User: The target is a PadR family transcriptional regulator from Microbacteriaceae, and the binder is a nanobody.

Target sequence: MDYDLVMKSDSSSSDWSRAAMLLLLLHHLSRAPNHGYGLMDLLRAQGFDVKGATVYPQLSKLQGEGLIRSEWHAPESGPARKVMTITPAGEARLSELLQHWASFQDRLDAALGRNITEGEAR

Starting nanobody: QVQLVESGGGLVQAGGSLRLSCAVSGRGVTILDVGWFRQAPGKEREFVATIDWIPGVTLYADSVKGRFTISRDTAKNMVFLQMNSLKIEDTALYYCAVEALPDDDSEDADRAKVYWGQGTQVTVSS

Computed backbone of the complex, before any changes:
Amino acid sequence: MDYDLVMKSDSSSSDWSRAAMLLLLLHHLSRAPNHGYGLMDLLRAQGFDVKGATVYPQLSKLQGEGLIRSEWHAPESGPARKVMTITPAGEARLSELLQHWASFQDRLDAALGRNITEGEAR
Amino acid sequence: QVQLVESGGGLVQAGGSLRLSCAVSGRGVTILDVGWFRQAPGKEREFVATIDWIPGVTLYADSVKGRFTISRDTAKNMVFLQMNSLKIEDTALYYCAVEALPDDDSEDADRAKVYWGQGTQVTVSS
């Protein structure tokens, strides 16, 4: 998969990155609760060039839509942190996003004449 | 440095009202989430209310739901807590807390941090 073409910057590149970011944030939270910087580390390890100024507002949007929930862990001493957990609505949205992505990918491949999935070796 | 200044605490009779304010200042701060917490003597600090800076989704502790309203003014970097129908058990030191991204020039510009105010005392008398 050549994600570098999708992640290279121009104005249309940011639309692709935003859609992928929402899917990936929900994906990682479906596996385990996490903090915002932990999620950024996971995305960067997968080759996505993300910034806090982009990721944190998306997490707030997901919370506002009820797809994740968060709790402040505010101990008497030591740093406070916000832990996020996916909700059942978020799990459903993740499933929808994966289905829509697969359909979009198939339609785009067909339109571009790229039928490489089943007939081609891996 | 991010600084938080609470105001509006004081003495009030049960059934009365108070409005707490929190001013958030700091160079290049990007506010993500804000909240009010409280601590009564001999008790652990407890959550009261939070509001996302954008889009402004609120969450309340069950003990204050319907009586307290959190709001914010994004143009002035202000957070408010309107406290109505106050009860003696609402007596506590009230803290403003802010989750924010520091200035992009800092070492950890991508890591949100939580900042706390010094607190403002609310005392509810019978």

What is the site like?

Advisor: It spans helices bearing target Tyr37, Arg44, Tyr56 and Gln63, and strands bearing Trp72 and Lys82, so it mixes aromatic, polar and positively charged groups. All structures and outcomes here are computed, not measured. Numbering is sequential along each chain, with no antibody scheme, and each step is compared with the baseline, the best design so far.

User: How does predicted affinity change with binder Thr50 to Ile and Arg111 to Lys?

Advisor: It falls. Thr50 in CDR2 grazes target Trp72, and Arg111 in CDR3 rests on target Tyr37. The variant has no reliable pose, so the cause is unclear.

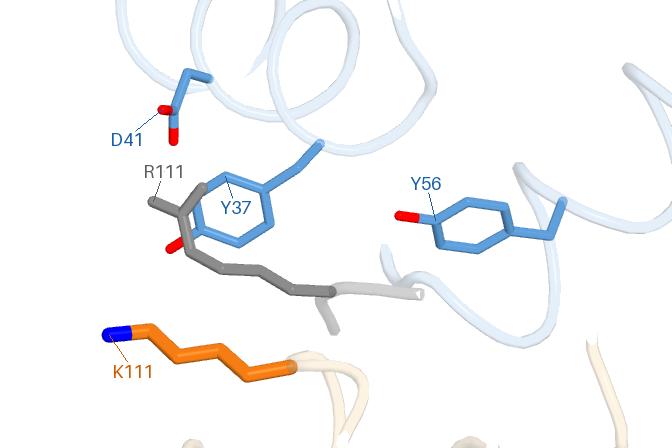
Arg111 to Lys, old side chain gray and new orange, with target Tyr37, Asp41 and Tyr56 in blue. Each close-up shows one of several predicted models, with close polar atoms joined by dashes; the text goes by what most predictions agree on, which may be fewer bonds.

User: Are Leu32 to His and Arg111 to Ile likely to reinforce the interaction?

Advisor: No, they likely undermine it. Leu32 in CDR1 lies against target Tyr56. The more polar histidine may suit that ring less, but the variant cannot be placed confidently, and either substitution could be responsible.

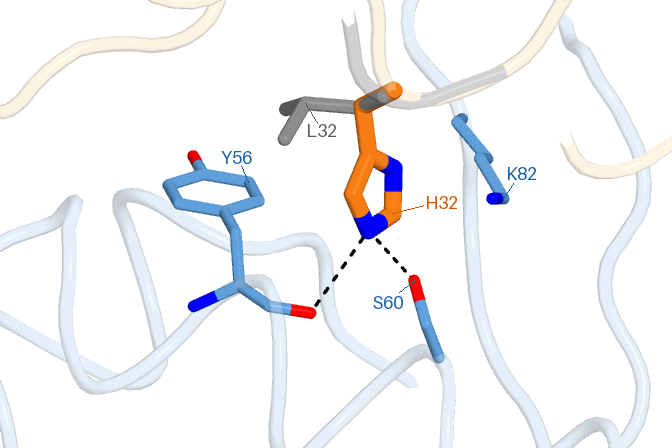
Leu32 to His, with target Tyr56, Ser60 and Lys82.

User: Would Leu32 to Ser with Asp110 to Ile bind better or worse?

Advisor: Far worse, by prediction. Asp110 in CDR3 forms a salt bridge with target Arg44 and a hydrogen bond to the target's Gly52 backbone. The new pose is uncertain, but isoleucine's side chain can make neither bond, and serine offers target Tyr56 little nonpolar surface.

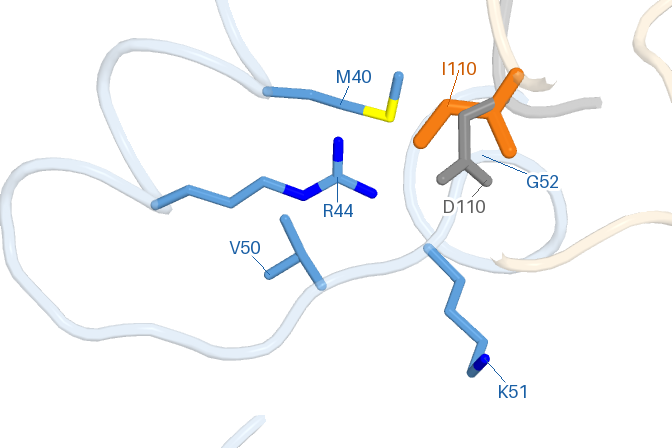
Asp110 to Ile, overlaid on the earlier pose, with target Met40, Arg44 and Gly52.

User: What do Val57 to Thr and Ala109 to Gly do to predicted affinity?

Advisor: It holds steady, and the baseline stays. In CDR2, threonine touches target Gly64 as the similarly sized valine does. Position 109 in CDR3 has no lasting contact either way.

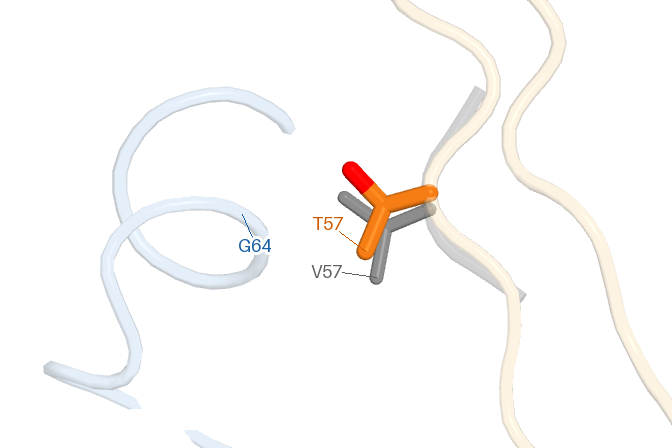
Val57 to Thr, with target Gly64.

User: Do Asp110 to Ser and Val114 to Phe reinforce the interaction?

Advisor: No, they likely leave it as is, and neither is kept. Serine retains the bond to target Gly52 but loses the salt bridge. Phenylalanine, also in CDR3, keeps valine's contacts with target Trp72 and Ala80 and adds Arg81, so a gain may offset a loss.

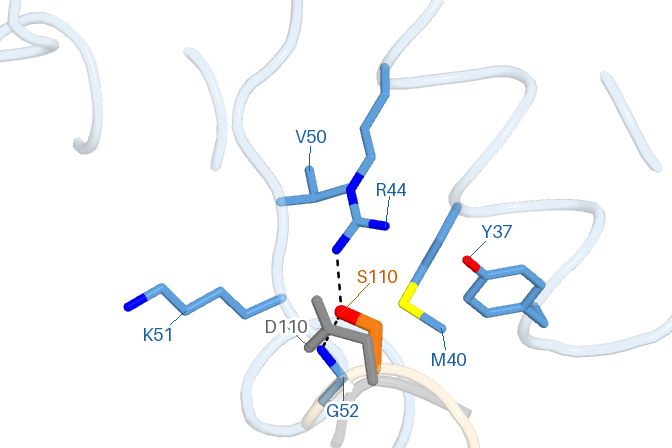
Asp110 to Ser, with target Met40, Arg44 and Gly52.

User: Would Val34 to Phe with Glu99 to Ile bind better or worse?

Advisor: Worse, in the prediction. Val34 in CDR1 only brushes target Trp72, while Glu99 in CDR3 lies against it and pairs with target Lys82. Added bulk or lost charge could be responsible, but no dependable pose emerges.

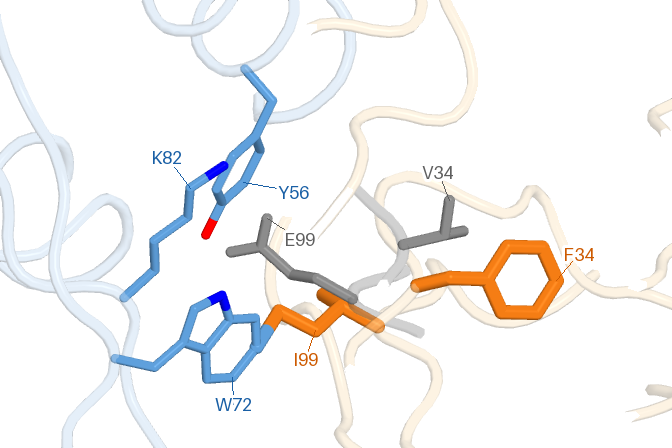
Glu99 to Ile and Val34 to Phe, with target Tyr56, Trp72 and Lys82.

User: How does predicted affinity respond to Ala100 to Gly and Arg111 to Glu?

Advisor: It rises, making this the baseline. Glu111 keeps the contact with target Tyr37 and adds a salt bridge to target Arg81, plausibly the main benefit, since position 100 in CDR3 has no steady contact before or after. Elsewhere, binder Phe47 gains contact with target Trp72 and binder Ala97 loses it, while Glu99 loses its salt bridge.

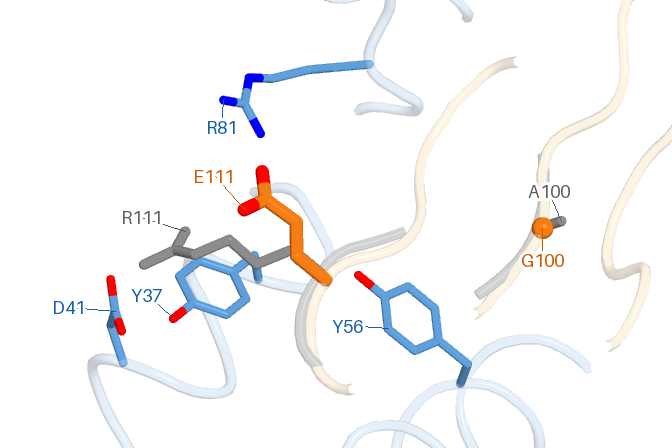
Arg111 to Glu and Ala100 to Gly, with target Tyr37 and Arg81.

User: Are Trp53 to Leu and Val57 to Thr likely to reinforce the interaction?

Advisor: Yes, likely so, and both CDR2 substitutions carry forward. Thr57 settles against target Gln63, which valine only skims, and Glu99 regains its bridge. Neither residue at binder position 53 makes steady contact, but leucine may let the loop shift, as binder Pro55 now meets target Ser60.

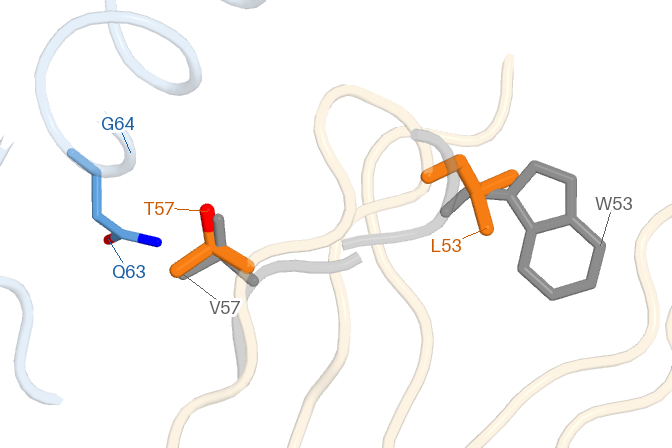
Val57 to Thr and Trp53 to Leu, with target Gln63 and Gly64.

User: Would Ile54 to Leu with Pro55 to Gly bind better or worse?

Advisor: Better, by prediction, and this becomes the baseline. In CDR2, Ile54 hardly reaches target Ser60, whereas leucine fits against both Pro57 and Ser60. Gly55 replaces proline's packing with a backbone hydrogen bond to that serine, perhaps helped by glycine's flexibility. Binder Asp33 also gains a hydrogen bond to target Trp72, though Glu99's bridge goes again.

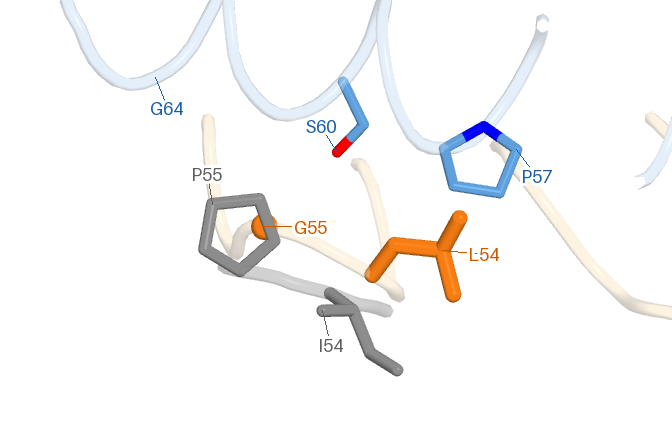
Ile54 to Leu and Pro55 to Gly, with target Pro57 and Ser60.

User: What happens to predicted affinity with Thr50 to Ile and Leu54 to Trp?

Advisor: It falls sharply. Ile50 touches target Trp72 as threonine does, but Trp54 keeps only target Pro57, losing Ser60. Hydrogen bonds from binder Asp33 to target Trp72 and binder Asp52 to target Gln63 vanish, suggesting that added bulk displaces the loops.

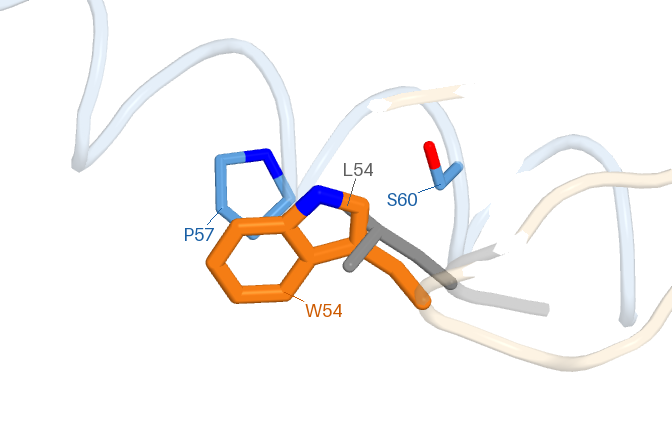
Leu54 to Trp, with target Pro57 and Ser60.

User: Do Asp33 to Pro and Leu101 to Thr reinforce the interaction?

Advisor: No, they likely undermine it severely. Asp33 in CDR1 bonds to target Trp72 and Lys82, and Leu101 in CDR3 covers target Gly52, Ala53 and Tyr56. The pose is unresolved, but proline cannot supply those bonds, and threonine has less nonpolar reach.

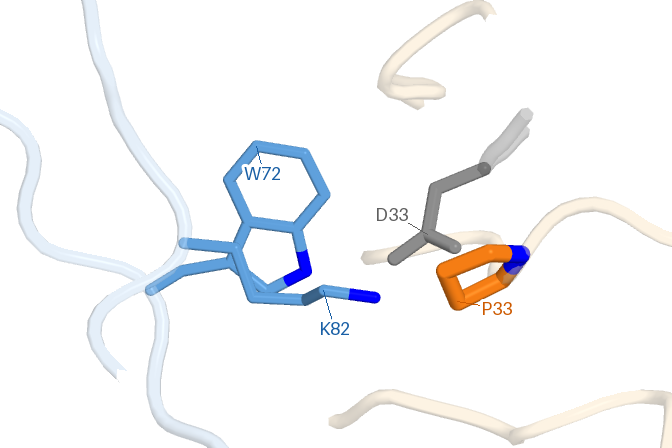
Asp33 to Pro, with target Trp72 and Lys82.

User: Would Leu101 to Gly with Asp110 to Tyr bind better or worse?

Advisor: Far worse is the prediction. Glycine removes the side chain lying on target Tyr56, and tyrosine removes the charge facing target Arg44. Both may matter, though there is no trustworthy pose to inspect.

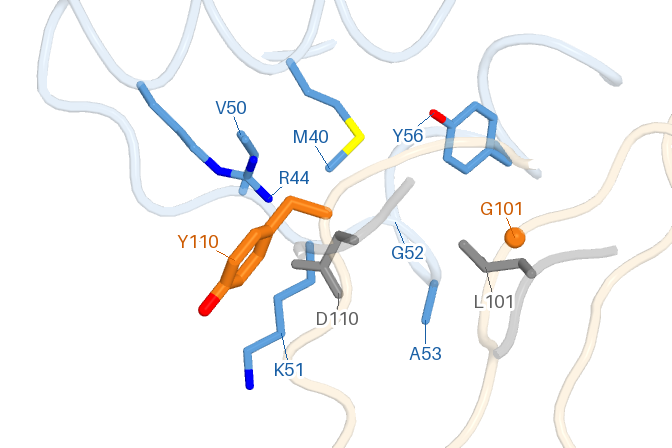
Asp110 to Tyr and Leu101 to Gly, with target Arg44, Ala53 and Tyr56.

User: How does predicted affinity change with Asp33 to Phe and Asp52 to Ser?

Advisor: It drops steeply. Asp52 in CDR2 hydrogen bonds to target Ser60 and Gln63, which serine may be too short to span, and Phe33 cannot form a salt bridge with target Lys82. The variant's placement is uncertain.

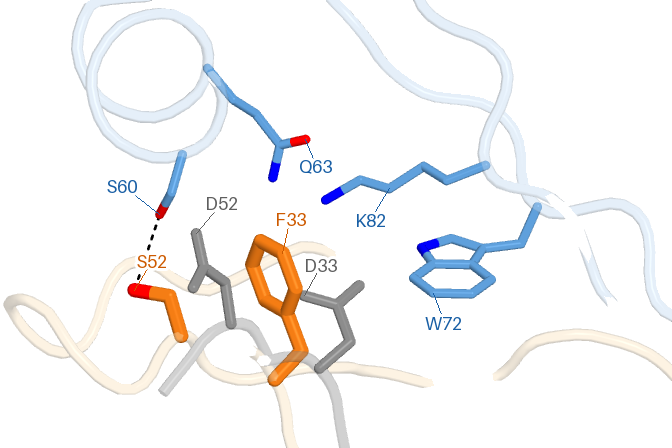
Asp33 to Phe and Asp52 to Ser, with target Ser60, Gln63, Trp72 and Lys82.

User: Are Asp52 to Asn and Asp110 to Trp likely to reinforce the interaction?

Advisor: No, they likely weaken it greatly. Asn52 holds target Ser60 but releases Gln63. Trp110 loses the bridge to target Arg44 and only grazes Met40, where aspartate sits snugly, so bulk appears not to replace charge.

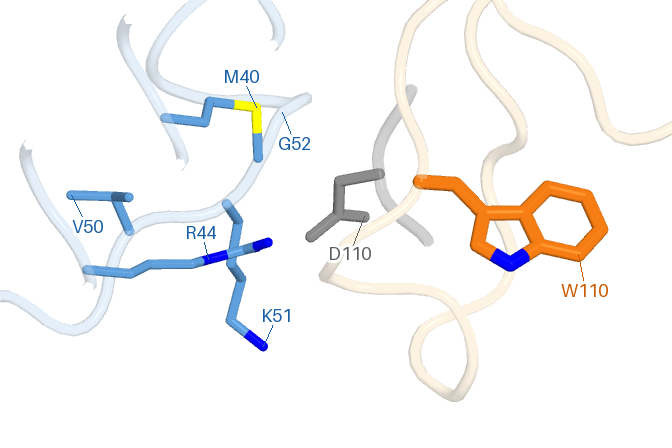
Asp110 to Trp, with target Met40 and Arg44.

User: Would Ala109 to Leu with Asp110 to Val bind better or worse?

Advisor: Worse, as modelled. Unlike alanine, Leu109 reaches target Tyr37, Met40, Asp41 and Arg44. However, Val110 gives up the salt bridge, and hydrogen bonds to target Gln63 and Tyr56 disappear elsewhere. Those losses seem to outweigh the added contacts.

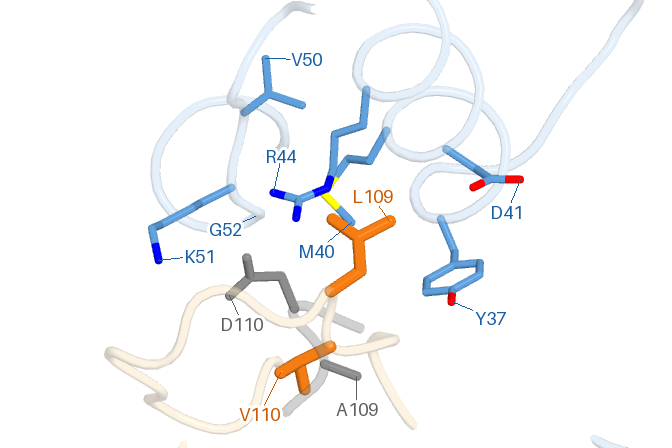
Asp110 to Val and Ala109 to Leu, with target Tyr37, Met40, Asp41 and Arg44.

User: What do Asp52 to Asn and Asp110 to Asn do to predicted affinity?

Advisor: It falls. Asn110 trades the salt bridge for hydrogen bonds to target Arg44 and Gly52, while Asn52 again loses target Gln63. The drop is smaller than with Asn52 and Trp110, suggesting that position 110 prefers a compact polar group.

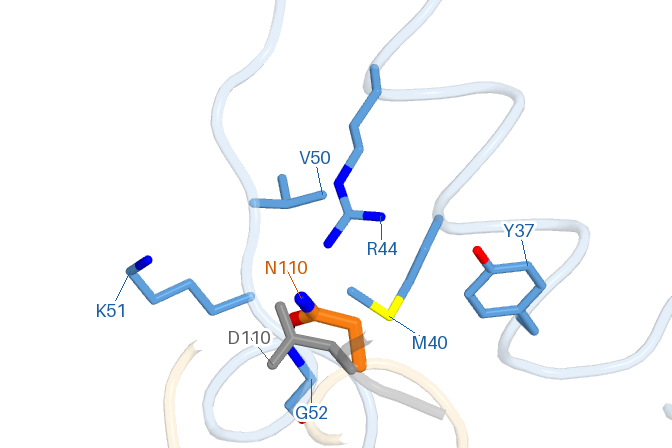
Asp110 to Asn, with target Met40, Arg44 and Gly52.

User: Do Ala109 to Gly and Glu111 to Arg reinforce the interaction?

Advisor: No, they likely undermine it. Arg111 still touches target Tyr37 but cannot form the salt bridge with target Arg81. That probably explains the decline, since Gly109 makes no steady contact and belongs to an earlier neutral pair.

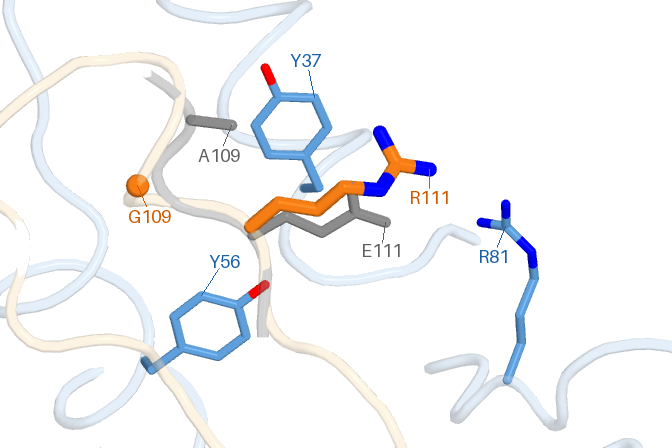
Glu111 to Arg and Ala109 to Gly, with target Tyr37, Tyr56 and Arg81.

User: Which design is best overall?

Advisor: The one carrying Trp53 to Leu, Ile54 to Leu, Pro55 to Gly, Val57 to Thr, Ala100 to Gly and Arg111 to Glu. It is predicted to bind far better than the start, with a confidently modelled interface.

Final sequence: QVQLVESGGGLVQAGGSLRLSCAVSGRGVTILDVGWFRQAPGKEREFVATIDLLGGTTLYADSVKGRFTISRDTAKNMVFLQMNSLKIEDTALYYCAVEGLPDDDSEDADEAKVYWGQGTQVTVSS

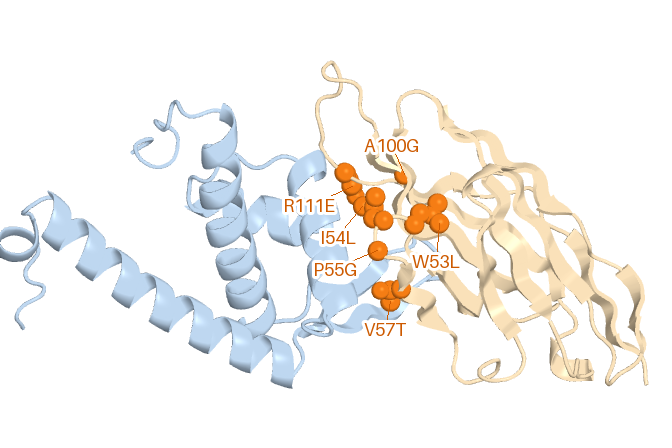
The final complex, target pale blue and binder pale orange, with changed side chains as orange spheres.

User: What does this target want from a binder?

Advisor: The predictions favor acidic side chains facing its positive charges: binder Asp33, Asp110 and Glu111 opposite target Lys82, Arg44 and Arg81, respectively. They also favor nonpolar cover for its rings, with binder Leu32 and Leu101 on target Tyr56, and binder Phe37, Phe47 and Val114 on target Trp72. Along the helix bearing target Ser60 and Gln63, the favored CDR2 combines hydrogen bonds from Asp52 and the Gly55 backbone with moderately sized Leu54 and Thr57.

Because the substitutions come in pairs, individual roles remain inferences. With that caveat, the predictions argue against replacing binder Asp33 or Asp52, shrinking Leu101, or placing tryptophan at 54 or positive charge at 111. They also disfavor hydrophobic or aromatic residues at 110, where a small polar serine is tolerated alongside Phe114.